The target was an HTH HARE-type domain-containing protein from bacteria.

Target sequence: MENQQEIILKTLEILLEIQLSSVKKALGKDVSKSNIIRRKSVKRKSMIEYCVQILTGEQGPLHVDKLVNILEERFGRVTDRDPLSSALAKKAKQGLLVRRVSPAMFEILS

Starting nanobody, numbered sequentially like the target: QVQLVESGGGSVQPGESLRLSCQASGRVGRIDVMAWYRQAPGKQRELVARISYRGFTEYGDSAWGRFTISRDNTRNTVYLQMTSLNVEDTAVYYCNGEAPLGVESDEVDEYWGRGTQVTVSS

Backbone model:
């Protein structure tokens, strides 16, 4: 777990690199950004959306363990059981997307 | 910050083999999916192989039957074993990683390496 001092120092490092780049540009120096690879968020269908897709194609409920396996095997999406089960149970309690038939068992809401 | 660093590229003759490696470094959580892509001059980047955290694989058309992807989760490293190389395999090979933002999110964090050159020539 990252401590606060380390977070502060990492933030300062990024800020100093940005300032140095600006100074070099103002001085007419080459400011090629090299090896820093920024994290980029990209659109993907959510794991809940995939579960809806899976359940829509089924004739009855599936256990969350089977949903976890299908997500990884068919769609390359990896999750632990508990976060997925909690999110599906929340949707079912709200009357959205799925119904909880029994513990850890979900089906499409028709 | 997370870095994906490729290695193992180089020049070989047709029919020879190479093994590419890509290690994730920095403050990295679990990277669910790791992949190799390649881009030849004048062509679009294409999937070569993809592997999930638990080892499920998918191969692009160009790699099927000749290349093998594997990963070592304890080292956050993915490998591409390439055999029976031909001139058409000449490209920059890029490492890619995807990490989830949560089960309800319609986004993932995506990471790219800088690439490693593979050249196959006689």
């Amino acid at each position: 777990m990252e401590n606060q001092q380390e977070i502060i120092l990492k933030t300062l490092e990024i800020l100093l690199e940005i300032q140095l780049s600006s100074v070099k540009k103002a001085l007419g120096k080459d400011v090629s950004k090299s090896n820093i690879i920024r994290r980029k968020s990209v659109k993907r269908k959510s794991m809940i959306e995939y579960c809806v897709q899976i359940l829509t194609g089924e004739q009855g409920p599936l256990h969350v363990d089977k949903l976890v396996n299908i997500l990884e095997e068919r769609f390359g999406r990896v999750t632990d059981r508990d976060p997925l089960s909690s999110a599906l149970a929340k949707k079912a309690k709200q009357g959205l997307l799925v119904r909880r038939v029994s513990p850890a068992m979900f089906e499409i809401l028709s | 910050q997370v870095q994906l660093v490729e290695s193992g590229g180089g020049s070989v003759q047709p029919g020879e083999s190479l093994r590419l490696s890509c290690q994730a470094s920095g403050r990295v959580g679990r990277i669910d999916v790791m992949a190799w892509y390649r881009q030849a001059p004048g062509k679009q980047r294409e999937l070569v192989a993809r592997i999930s955290y638990r080892g499920f694989t998918e191969y692009g058309d160009s790699a099927w039957g000749r290349f093998t992807i594997s990963r070592d989760n304890t080292r956050n490293t993915v490998y591409l074993q390439m055999t029976s190389l031909n001139v058409e395999d000449t490209a920059v090979y890029y490492c890619n990683g995807e990490a989830p933002l949560g089960v309800e999110s319609d986004e993932v964090d995506e990471y790219w390496g800088r690439g490693t050159q593979v050249t196959v020539s006689s």

All structures and binding outcomes described here were computed, and none was measured.

## Trial 1: V108F

The replacement V108F was flagged as a possible loss of predicted affinity. In the baseline, the starting design, this CDR3 valine formed a main-chain hydrogen bond with target V42 and lay against target R44. The variant could not be placed reliably, but valine favors the extended backbone that such pairing needs, and phenylalanine may have suited it less well.

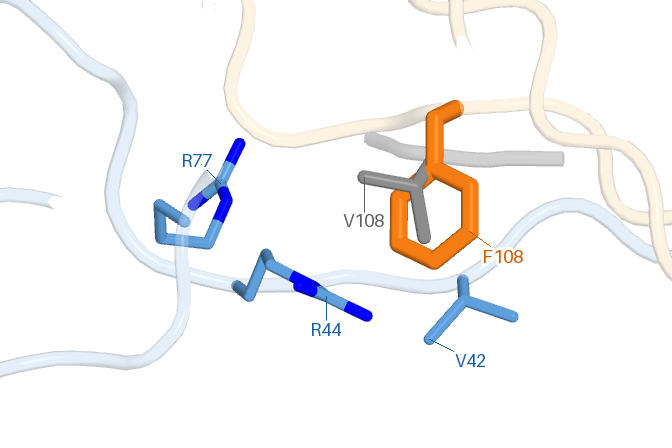
V108F is shown near target V42, R44 and R77, with the old side chain gray, the new one orange and target residues blue. Only one of the repeated predictions is pictured each time, with dashes for its possible hydrogen bonds; a bond that most other predictions lack is treated as absent in the text.

## Trial 2: D106G

With D106G, modelled binding moved downward from the baseline. The CDR3 aspartate had rested on target K43, formed a salt bridge with it, and bonded through its backbone to target R44. No dependable pose emerged for the variant. Glycine's flexibility may have loosened the loop that held the backbone bond in place.

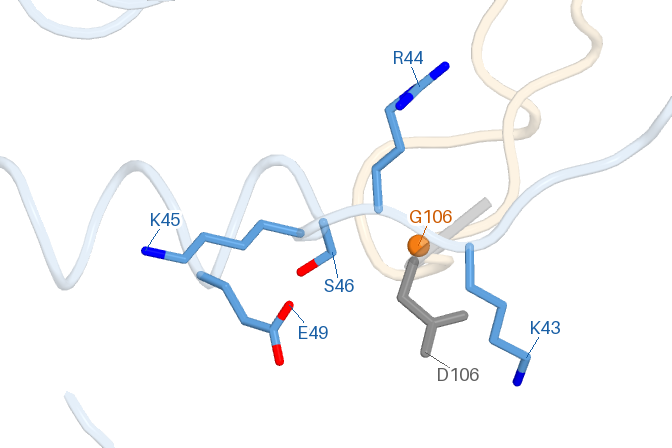
D106G is shown with target K43, R44, K45, S46 and E49.

## Trial 3: D106S

The D106S variant kept about the predicted strength of the baseline. Serine gave up the packing and salt bridge with target K43 but retained the main-chain bond to target R44. Set beside the glycine result, this suggested that backbone shape mattered more here than charge.

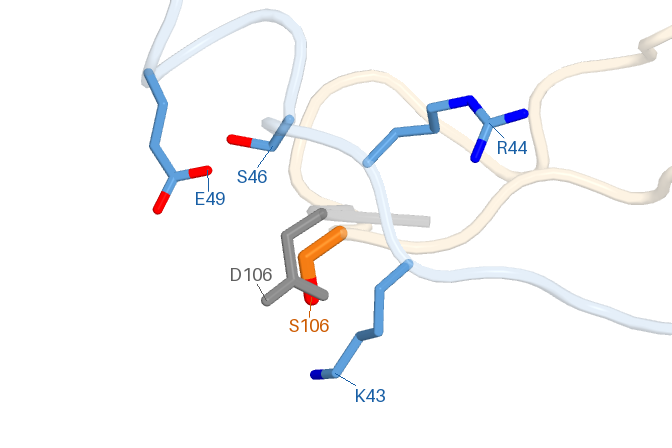
D106S is shown with target K43, R44, S46 and E49.

## Trial 4: L101R

With L101R, the binder was expected to grip the target about as well as the baseline did. Leucine and arginine alike only grazed target S41 from this CDR3 position. Nearby, binder D106 and E107 stopped packing against target K43 and V42, respectively, and binder D109 lost its hydrogen bond to S41, all at no evident cost.

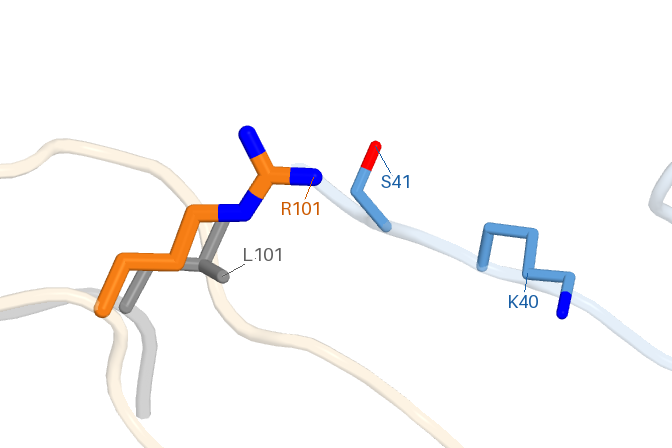
L101R is shown with target K40 and S41.

## Trial 5: Y111G

The predicted outcome for Y111G was a wash against the baseline. This CDR3 tyrosine had lain against target R39, a contact for which glycine has no side chain. The ring may have contributed little, although the variant's uncertain pose made that reading tentative.

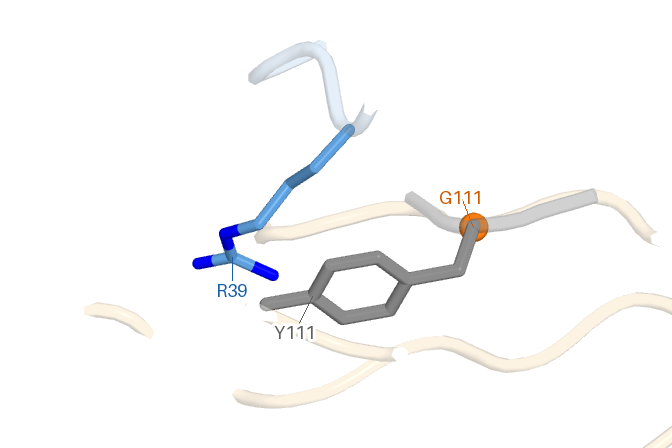
Y111G is shown with target R39.

## Trial 6: V33S

V33S was flagged as probably neutral for computed affinity. The CDR1 valine had only brushed target G76, as did the serine, so the change in polarity apparently had little to act on. Binder D106 again ceased to pack against target K43 without a clear penalty.

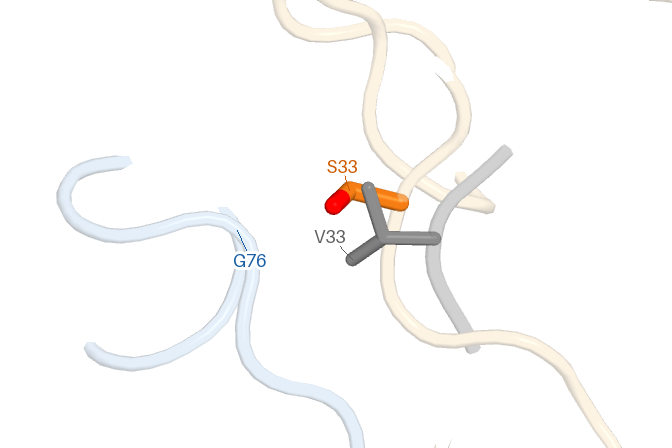
V33S is shown with target G76.

## Trial 7: R27K

After R27K, modelled binding moved neither up nor down from the baseline. The replacement conserved a positive charge in CDR1, and neither side chain touched the target consistently. The packing of binder D106 on target K43 lapsed here too, further suggesting that it was dispensable.

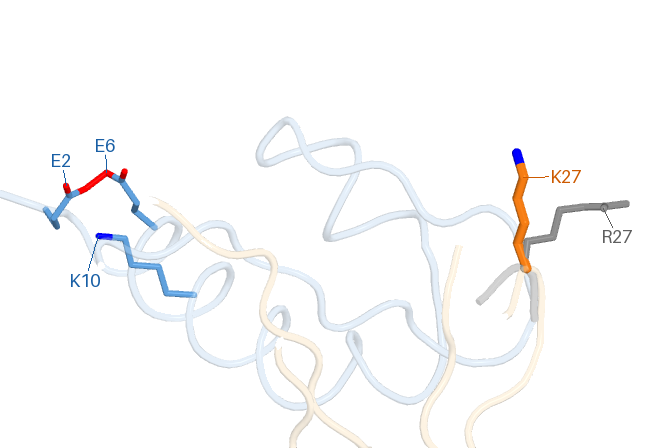
R27K is shown with target E2, E6 and K10.

## Trial 8: P100W

The P100W variant roughly matched the baseline in predicted strength. The CDR3 proline had packed against target M47. Tryptophan kept that contact and also reached target R77, while binder E107 lost its packing with target V42. The site evidently had room for a large side chain, but bulk alone brought no net benefit.

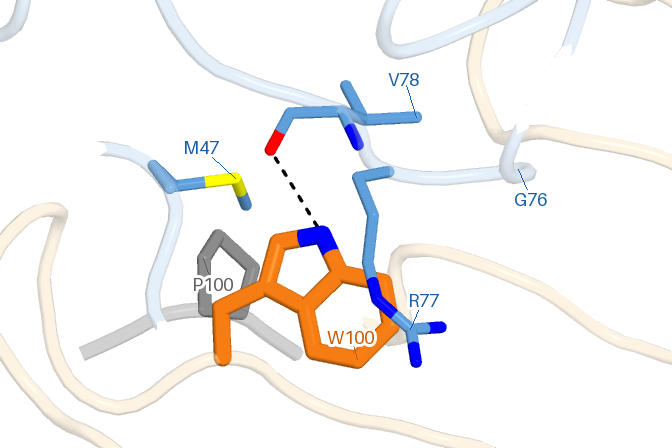
P100W is shown with target M47, G76, R77 and V78.

## Trial 9: V103T

With V103T, the binder was predicted to hold the target less well than the baseline did. This CDR3 valine had nestled among target M47, P83 and L84, with main-chain hydrogen bonds to M47 and I48. Threonine has nearly the same shape but exchanges a methyl for a hydroxyl. Burying that polar group in a hydrophobic patch was the likely cost, though the variant's placement remained unresolved.

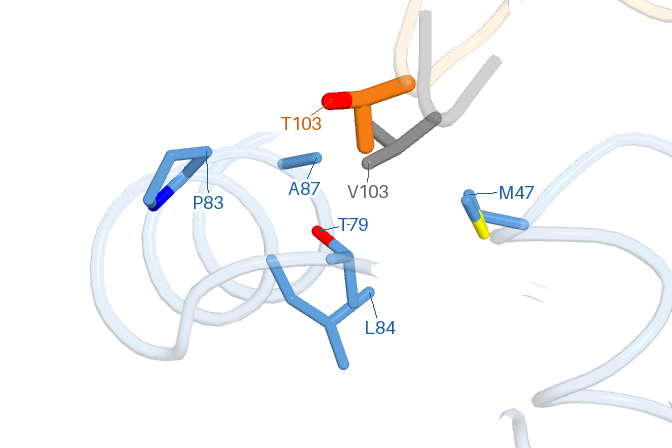
V103T is shown with target M47, T79, P83, L84 and A87.

## Trial 10: D32S

The predicted outcome for D32S was a gain over the baseline. Both aspartate and serine packed against target V78 from CDR1, so the contacts did not explain the difference. A small neutral residue may simply have been easier to accommodate beside valine than a charged carboxylate. The D32S variant became the baseline.

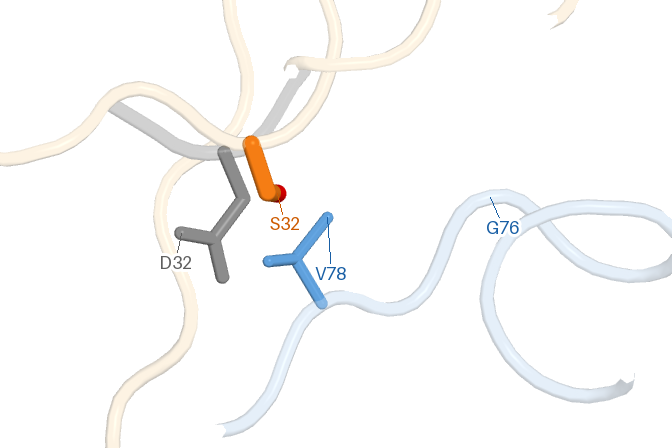
D32S is shown with target G76 and V78.

## Trial 11: F56L

F56L was flagged for a large loss of predicted affinity against the new baseline. The CDR2 phenylalanine had lain across E72 and E73 on a target helix. The variant had no reliable pose, but leucine plausibly covered the glutamate side chains less well than a broad, flat ring.

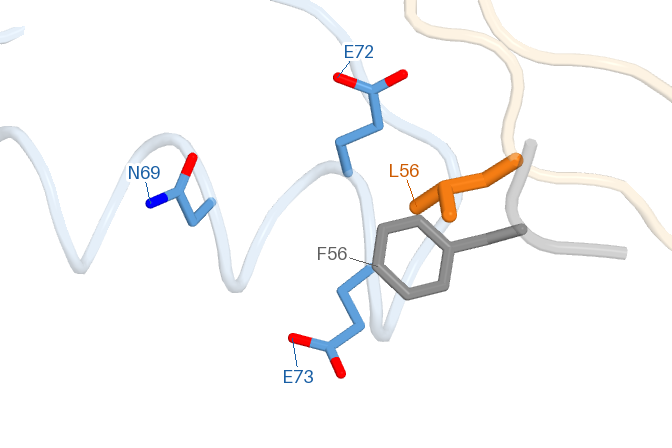
F56L is shown with target N69, E72 and E73.

## Trial 12: V108D

With V108D, computed binding fell below the baseline. An aspartate might have paired with target R44, against which the valine had packed, but no trustworthy pose was obtained. Aspartate is poorly suited to extended strands and may have weakened the main-chain pairing with target V42.

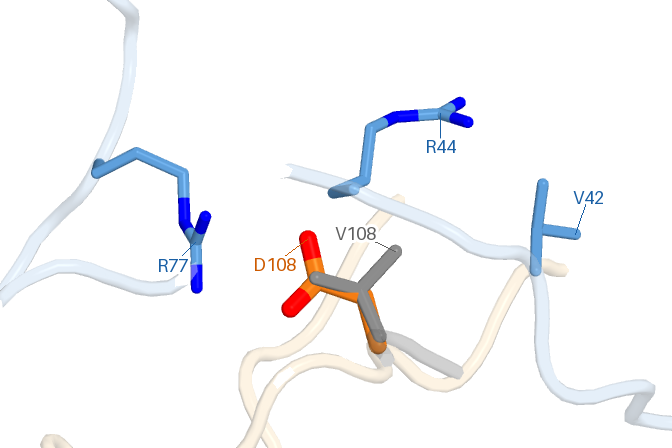
V108D, laid onto the earlier design's pose, is shown with target V42, R44 and R77.

## Trial 13: S52Y

The S52Y variant lost much predicted strength against the baseline. The CDR2 serine had sat against target E72 and hydrogen-bonded to it. Tyrosine also carries a hydroxyl, but at the far end of a bulky ring that probably did not fit this close contact. The variant's own arrangement could not be established.

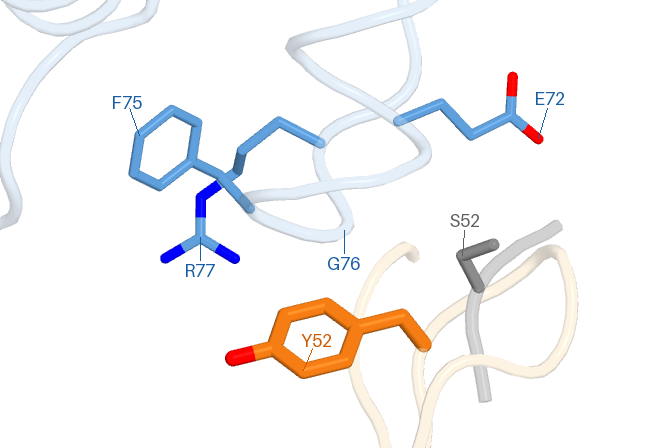
S52Y is shown with target E72, F75, G76 and R77.

## Trial 14: V108E

With V108E, the binder was expected to grip the target more weakly than the baseline, and its pose was again uncertain. Glutamate offered a longer reach toward target R44 than aspartate, yet it too fell short. The losses with aromatic and acidic replacements together suggested that compact, branched valine best supported the backbone pairing with target V42.

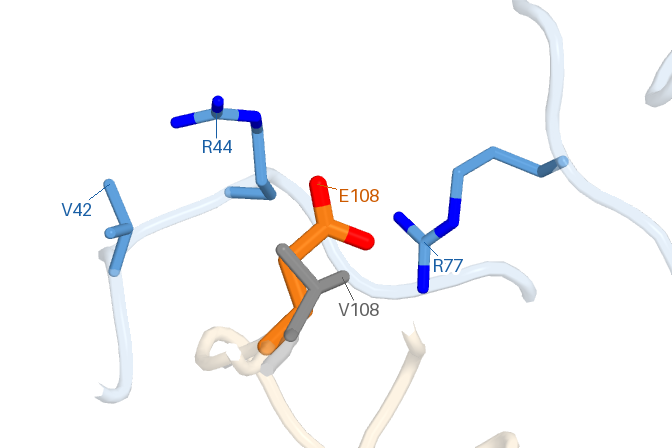
V108E, laid onto the earlier design's pose, is shown with target V42, R44 and R77.

## Trial 15: P100E

The predicted outcome for P100E was a large gain over the baseline. Glutamate preserved proline's packing on target M47, and added packing and a salt bridge with target R77 and a hydrogen bond to the backbone of target V78. Binder R30 also came to rest against V78. Because tryptophan had reached R77 without benefit, the gain probably arose from the new polar interactions. The variant carrying D32S and P100E became the baseline.

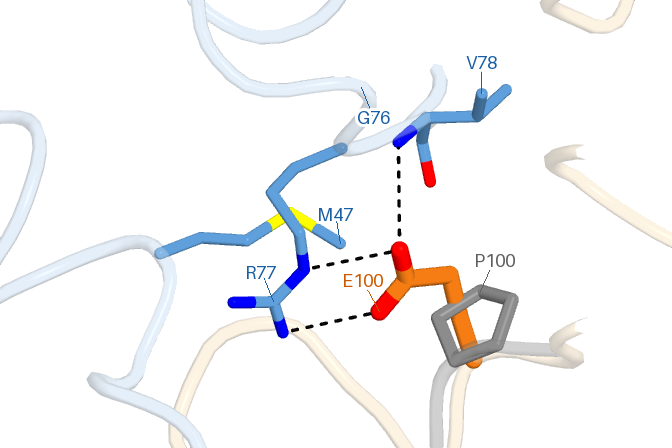
P100E is shown with target M47, G76, R77 and V78.

## Trial 16: F56L

On this baseline, F56L moved modelled binding sharply downward. Leucine still packed against target E72 and E73, but binder Y53 lost its backbone hydrogen bond to E72. Binder R30 and E100 also lost, respectively, their packing and hydrogen bond with target V78. The aromatic ring therefore seemed to help seat the neighboring loops as well as covering the helix.

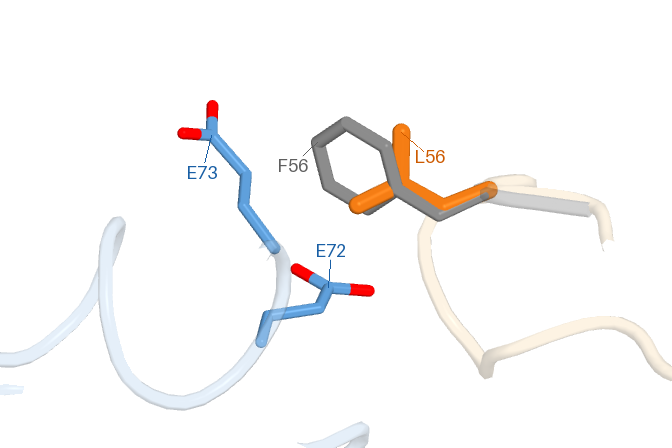
F56L is shown with target E72 and E73, with the old binder laid onto the new pose.

## The resulting design and the target's preferences

The best design carried D32S and P100E. It had a confidently modelled interface and was predicted to bind far better than the starting nanobody.

Final sequence: QVQLVESGGGSVQPGESLRLSCQASGRVGRISVMAWYRQAPGKQRELVARISYRGFTEYGDSAWGRFTISRDNTRNTVYLQMTSLNVEDTAVYYCNGEAELGVESDEVDEYWGRGTQVTVSS

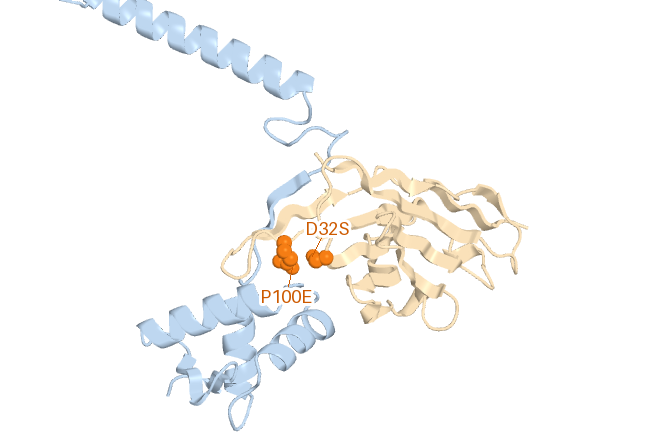
The whole final complex is shown with the target pale blue, the binder pale orange and the side chains that differ from the start as orange spheres.

The predictions favored a CDR3 that ran along target K40 to R44, making main-chain hydrogen bonds. Valine was preferred at binder position 108, while position 106 accepted aspartate or serine. Binder V103 supplied a nonpolar side chain for the patch formed by target M47, P83 and L84, and glutamate at binder position 100 complemented target R77 and the V78 backbone. In the other loops, the predictions favored a small hydrogen-bonding residue at 52 and an aromatic ring at 56, both against target E72, and serine over aspartate at 32, beside target V78.

Binder positions 27, 33, 101 and, less certainly, 111 tolerated the replacements tried. The predictions argued against a polar group at 103, glycine at 106, aromatic or acidic residues at 108, bulk at 52 and loss of the ring at 56.